Changes to a nanobody modelled against the pyocin activator protein PrtN

The target, PrtN from Gammaproteobacteria: MSAESSNAIDSEIPLGRLASIRARYGELLDLEQLADFYRYPSVHAVRKAHQRGTLPVKLHRFPRKTGFYAKAEDVAKSVDDMIDV

The starting nanobody: EVQLVESGGGLVQAGGSLRLSCAASGSTSNVILTGWYRQAPGKQRVVVASILNIGLIDYSNSVKGRFTISRDNAKNTVYLQMNSLKPEDTAVYYCWLILAGMPKYWGQGTQVTVSS

The site on PrtN combined helical residues, including Arg17, Ser20, Ile21, Arg24, Phe37, Tyr38, Val79, Met82 and Ile83, with loop residues such as Pro14, Arg39, Tyr40 and Val85. At the start, the nanobody's CDR1 lay against Tyr38, Val79 and Ile83, its CDR2 reached from Arg17 to Phe37 and Arg39, and its CDR3 met Tyr38, Tyr40, Met82 and Ile83. Residues are numbered sequentially along each chain, not by an antibody scheme.

All structures and binding effects were computed, with nothing measured. Each mutant was compared with the parent sequence, meaning the best design up to that point.

As a result of Leu52→Asn in CDR2, predicted affinity decreased. The leucine had rested on the target's Phe37 and Val79, and the mutant gave no reliable pose. A polar amide was probably a poor substitute against those nonpolar side chains, and the leucine stayed.

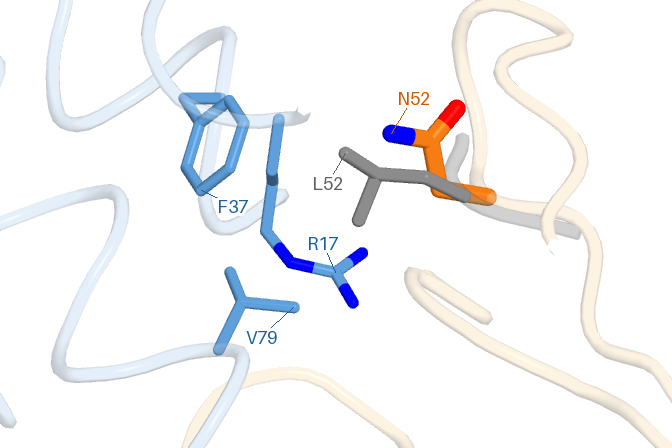
Leu52→Asn laid onto the parent's pose near target Arg17, Phe37 and Val79, with the old side chain gray, the new one orange and target residues blue. In every panel, a dashed line is a polar contact in that particular model; the text goes by what most predictions agree on, which may be fewer bonds.

Ser50→Asn, also in CDR2, amounted to a neutral change in predicted binding. The serine had only grazed the target's Ile83, whereas the longer asparagine packed against it. A polar group may gain little from touching a hydrocarbon side chain, and the change was not kept.

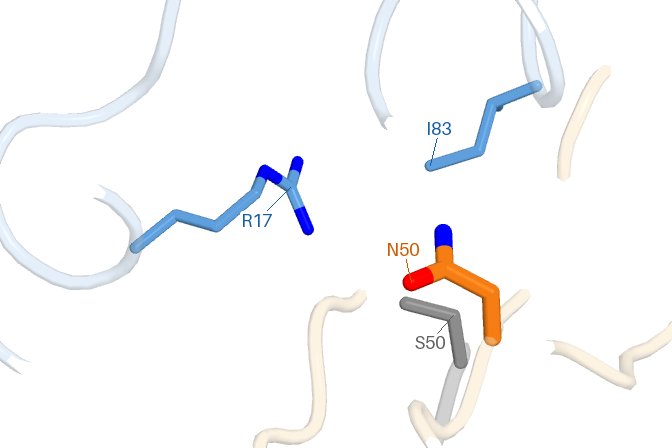
Ser50→Asn with target Arg17 and Ile83.

Next came Ile32→Leu in CDR1, which improved modelled binding. Isoleucine had packed on the target's Tyr38 alone, while leucine also reached Phe37 and Met82. Moving the branch one carbon farther from the backbone apparently fitted this hydrophobic cluster better. Although the binder's Leu56 lost its contact with target Ser20, this mutant became the parent sequence.

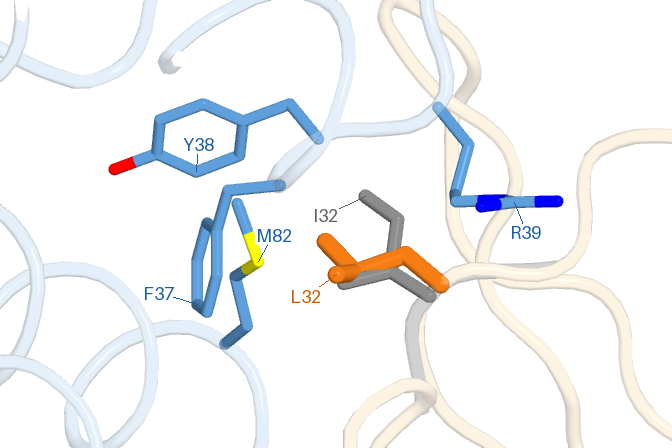
Ile32→Leu with target Phe37, Tyr38, Arg39 and Met82.

With Ser50→His in CDR2 and Lys104→Asn in CDR3 together, expected affinity was compromised. The serine had lightly touched the target's Arg17 and Ile83, and the lysine had hydrogen-bonded to the backbone of target Met82 and Asp84. No dependable pose emerged. Histidine may have been too bulky or asparagine too short, but the two effects could not be separated, and both changes were dropped.

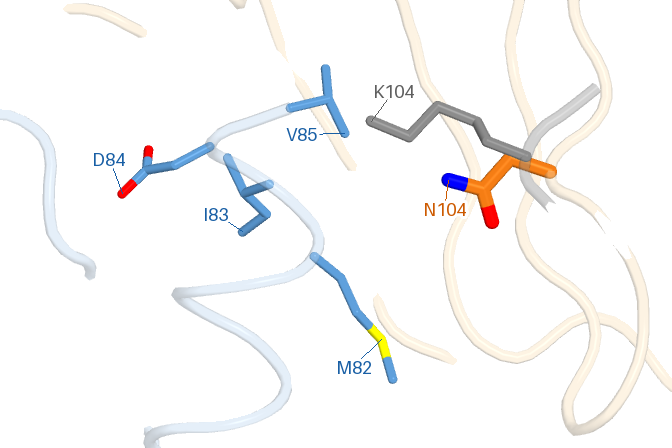
Lys104→Asn with target Met82, Ile83, Asp84 and Val85.

After Asp58→Ser in CDR2, predicted affinity held. The aspartate had formed a salt bridge with the target's Arg17, and serine made no lasting contact. The bridge seemed to be worth little in this parent, perhaps because exposed charges are already well satisfied by water. The aspartate was retained.

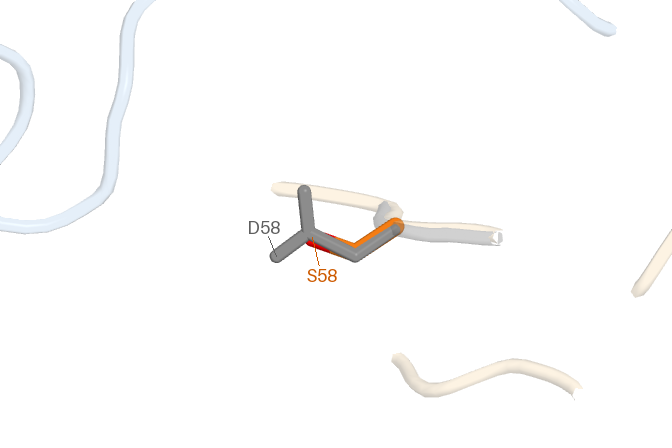
Asp58→Ser, with the old binder laid onto the new pose and no target residue near enough to draw.

The pairing of Leu52→Ile in CDR2 with Ala100→Leu in CDR3 was a predicted setback. In the parent, Leu52 had lain on the target's Phe37 and Val79, and Ala100 on its Tyr40. The mutant could not be placed with confidence. Both changes preserved nonpolar character, which suggested a problem of shape at one position or both, and neither was kept.

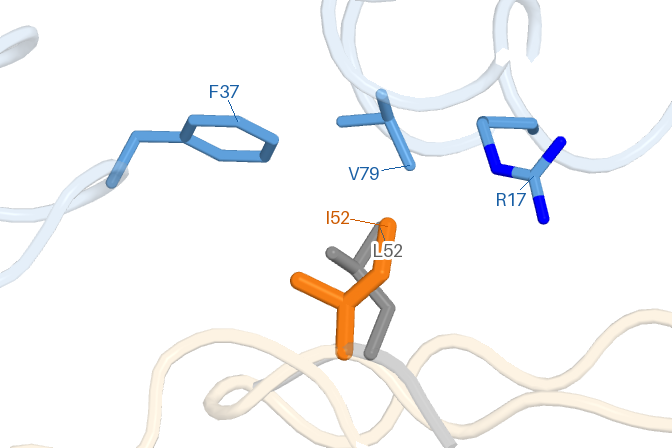
Leu52→Ile with target Arg17, Phe37 and Val79.

Another mutant combined Val31→Thr in CDR1 with Ala100→Ile in CDR3, and it bound better in the model. Threonine, like valine, only brushed the target's Arg39. Isoleucine extended the alanine's contact with target Tyr40 to Tyr38 and Pro56. Covering those rings with a larger aliphatic group was a plausible source of the gain, though neither change was tested alone. Both were carried forward.

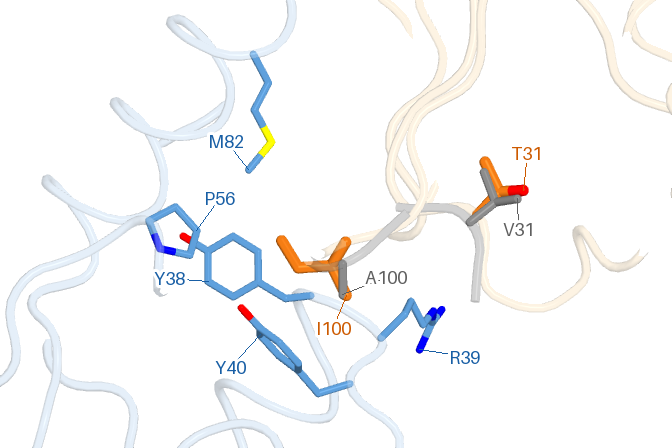
Ala100→Ile and Val31→Thr with target Tyr38, Arg39, Tyr40, Pro56 and Met82.

For Leu32→Trp, computed affinity was weaker. Tryptophan kept the leucine's contacts with target Phe37, Tyr38 and Met82, reached Val79, and hydrogen-bonded to the Phe37 backbone. Elsewhere, the binder's Ser29 gained a backbone hydrogen bond to target Arg39 and its Ile100 reached Met82, while its Ile54 left Ser20. The richer contacts did not explain the loss, though the large ring may have strained the fit. Leucine remained.

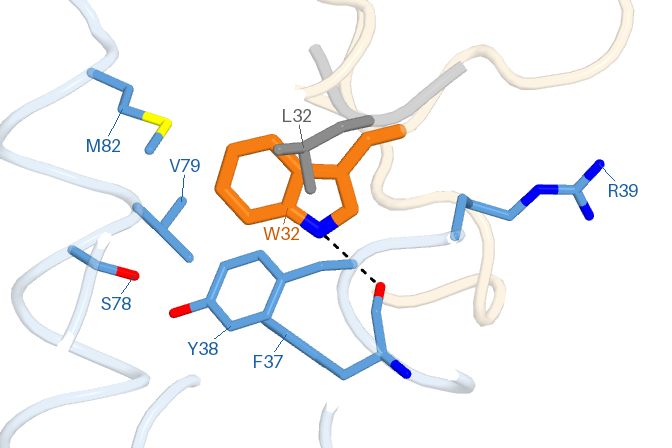
Leu32→Trp with target Phe37, Tyr38, Arg39, Ser78, Val79 and Met82.

As a result of Leu33→Ile in CDR1, predicted affinity increased. Both residues packed on the target's Val79 and Ile83, so the visible differences lay nearby. The binder's Ile98 gained contact with Ile83, and its Lys104 exchanged a hydrogen bond to the target backbone at Met82 for bonds at Ile83 and Val85. Meanwhile binder Val47 left Ile83 and binder Leu52 left Val79. The new branching may have seated CDR3 better against the target's C-terminal end, and the change was adopted.

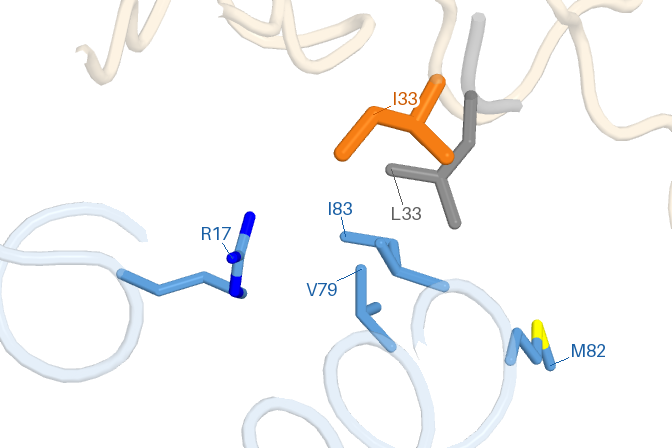
Leu33→Ile with target Arg17, Val79, Met82 and Ile83.

Ile98→Val in CDR3 came out as a setback for modelled binding. Isoleucine had packed on the target's Met82 and Ile83, but valine, one carbon smaller, scarcely reached Met82. The binder's Ile33 shifted from target Val79 to Met82, and its Val47 and Leu52 regained their earlier contacts, but its Ile54 lost Ile21 and its Lys104 lost the bond to Ile83. The extra carbon appeared to fill useful space, so isoleucine stayed.

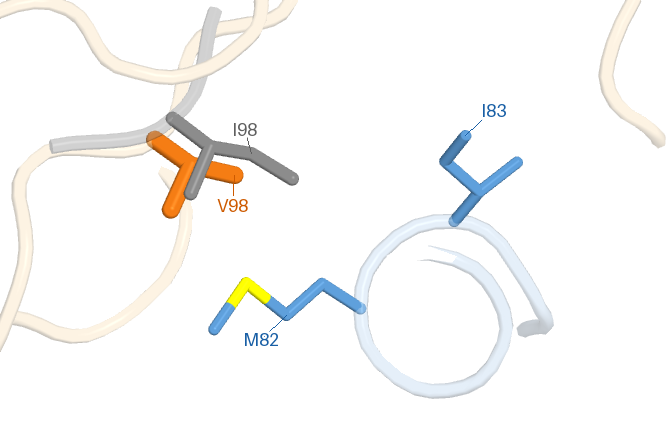
Ile98→Val with target Met82 and Ile83.

Leu32→Glu was then tried with Leu52→Ile, and the pair greatly worsened predicted binding. Leu32 had packed on the target's Phe37, Tyr38 and Met82, and Leu52 on Phe37. The mutant had no trustworthy pose. Burying a carboxylate in that cluster would probably be costly, but isoleucine at position 52 had also appeared in an earlier weakened mutant and may have contributed. Both changes were discarded.

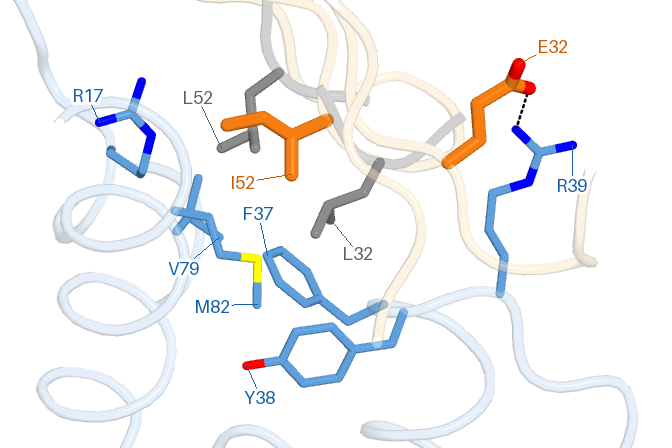
Leu52→Ile and Leu32→Glu with target Arg17, Phe37, Tyr38, Arg39, Val79 and Met82.

With Ser29→Leu in CDR1, expected affinity was reduced. Either residue hydrogen-bonded to the target's Arg39 through its own backbone, so the larger side chain added no packing. The binder's Tyr37 gained contact with target Val85, but its Ile33 lost Val79, its Ile98 lost Ile83 and its Lys104 lost the bond to Val85. The cost may have come from this loosening farther away, and serine was kept.

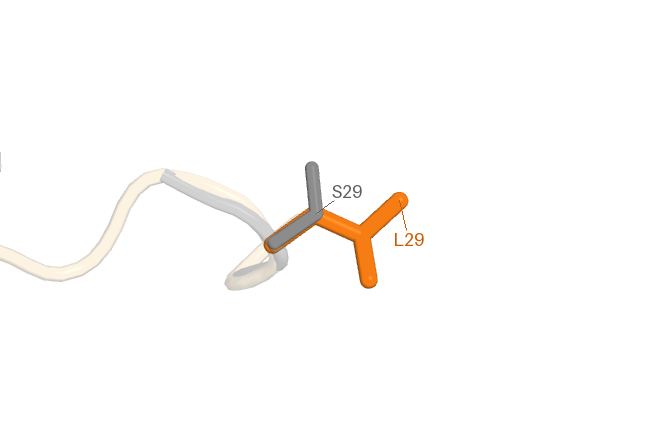
Ser29→Leu, with no target residue near enough to draw.

Following Ile54→Val in CDR2, predicted affinity rose. Isoleucine had packed on the target's Ser20, Ile21, Arg24 and Phe37. Valine kept only the Phe37 packing but made a hydrogen bond from its backbone to Arg24. The binder's Ser50 now hydrogen-bonded to target Arg17, and its Val47 and Leu52 returned to Ile83 and Val79. In exchange, binder Ile33 left Val79, binder Leu56 left Arg17, and binder Asn53 lost its bond to the Phe37 backbone. The smaller side chain seemed to let CDR2 settle differently, and this mutant became the parent sequence.

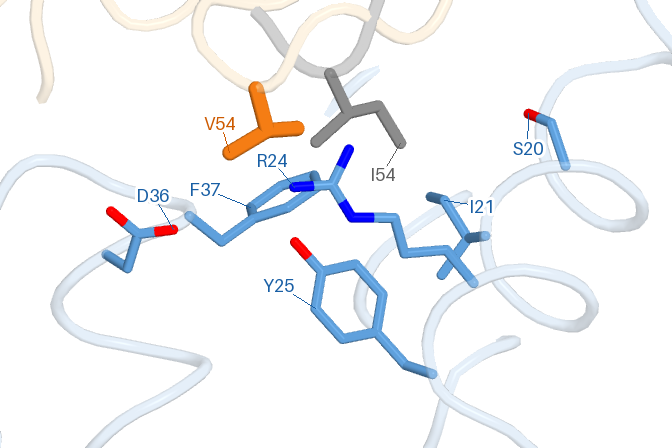
Ile54→Val with target Ser20, Ile21, Arg24, Tyr25, Asp36 and Phe37.

Asp58→Ser, repeated on this parent, was a large predicted setback. Here the aspartate had packed on the target's Arg17 and hydrogen-bonded to its backbone. Serine again held no steady contact, and the binder's Ile57 and Tyr59 both came off target Pro14 while its Leu52 left Val79. The aspartate had apparently become an anchor for this end of CDR2, so its earlier dispensability no longer applied. It was retained.

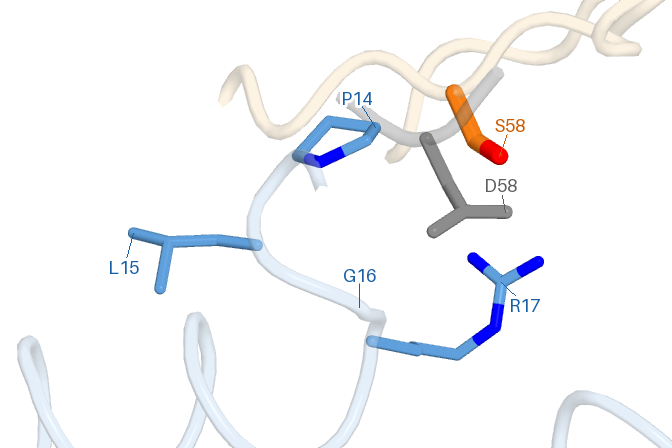
Asp58→Ser with target Pro14, Leu15, Gly16 and Arg17.

Asn53→Ala in CDR2 came with Leu99→Lys in CDR3, a combination that strengthened modelled binding. Alanine packed on the target's Arg39 as asparagine had, and neither residue at position 99 held a stable contact. The binder's Ser29 lost its backbone bond to Arg39. These contacts did not account for the gain, and neither change could be credited alone. Both were carried forward.

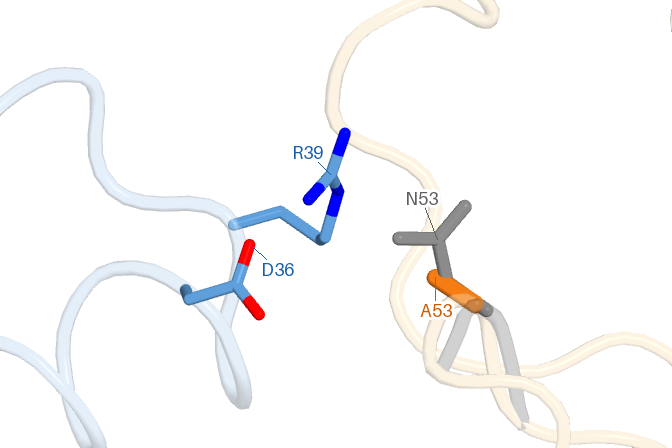
Asn53→Ala with target Asp36 and Arg39.

For Leu56→Ile in CDR2, computed affinity was essentially unaltered. Leucine had lain across the target's Ser20, Ile21 and Arg24, and isoleucine kept Ser20 and Ile21. This helix face seemed to accept either aliphatic shape, and the parent sequence stood.

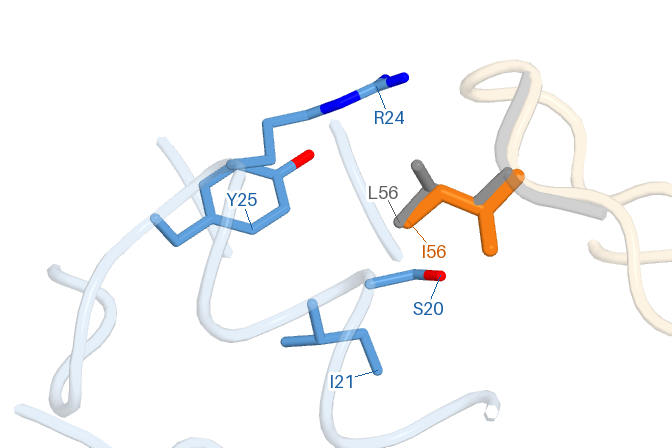
Leu56→Ile with target Ser20, Ile21, Arg24 and Tyr25.

As a result of Leu32→Asp, predicted affinity fell sharply. The leucine's packing on target Phe37, Tyr38 and Met82 gave way to no persistent contact. The binder's Ile100 also left target Tyr40, and its Lys104 lost packing on Ile83 and the bond to Val85, gaining a bond to the Met82 backbone. Made alone, this change supported the inference that the cluster disfavors an acidic side chain. It was dropped.

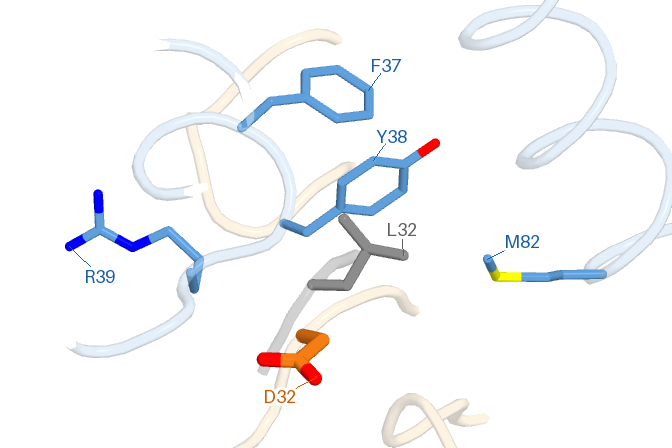
Leu32→Asp with target Phe37, Tyr38, Arg39 and Met82.

Tyr59→Phe in CDR2 was a neutral change in the predictions. Both rings packed on the target's Pro14, which suggested that the tyrosine hydroxyl contributed little. Tyrosine stayed.

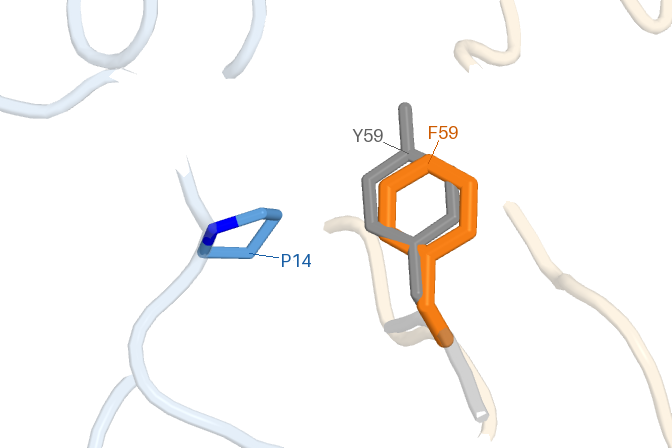
Tyr59→Phe with target Pro14.

Then came Ile57→Leu in CDR2, which left modelled binding about the same. Isoleucine had packed on the target's Pro14, whereas leucine only skimmed Leu15 and Ser20. The binder's Asp58 gained a salt bridge to target Arg17, perhaps offsetting the lost packing. The change was not adopted.

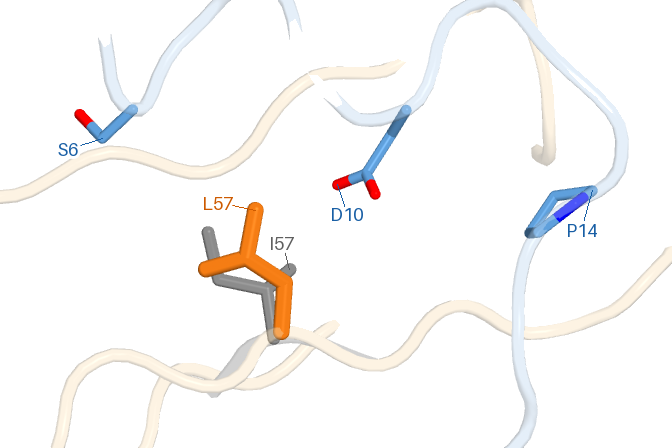
Ile57→Leu with target Ser6, Asp10 and Pro14.

The best design overall carried Val31→Thr, Ile32→Leu, Leu33→Ile, Asn53→Ala, Ile54→Val, Leu99→Lys and Ala100→Ile. It was predicted to bind far better than the starting nanobody, with a confidently modelled interface.

Its sequence: EVQLVESGGGLVQAGGSLRLSCAASGSTSNTLITGWYRQAPGKQRVVVASILAVGLIDYSNSVKGRFTISRDNAKNTVYLQMNSLKPEDTAVYYCWLIKIGMPKYWGQGTQVTVSS

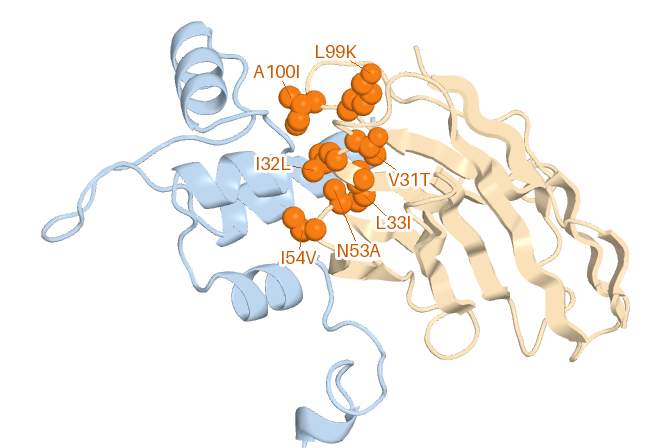
The whole final complex, with the target pale blue, the binder pale orange and side chains that differ from the start as orange spheres.

Against PrtN, the predictions favored closely fitted aliphatic side chains over the target's Phe37, Tyr38, Val79, Met82 and Ile83. On the binder, that meant leucine at 32 and 52 and isoleucine at 33 and 98. Isoleucine at 100, beside the target's Tyr38 and Tyr40, belonged to a favored pair of changes. At binder position 54 the smaller valine was preferred, with its backbone bonded to target Arg24.

Polar contacts bordered this core. The binder's Asp58 and Ser50 held the target's Arg17, and the aspartate mattered greatly in the later parent. The binder's Tyr37 and Lys104 bonded to the target's C-terminal backbone, although neither was tested alone. Binder positions 56, 57 and 59 each tolerated a similar hydrophobic residue.

The predictions argued against an acid or tryptophan at binder position 32, asparagine at 52, valine at 98 and leucine at 29, and cast doubt on isoleucine at 52. They favored side chains of the right size and branching over those that merely added contacts, and a change that was harmless in one parent sequence could be costly in another.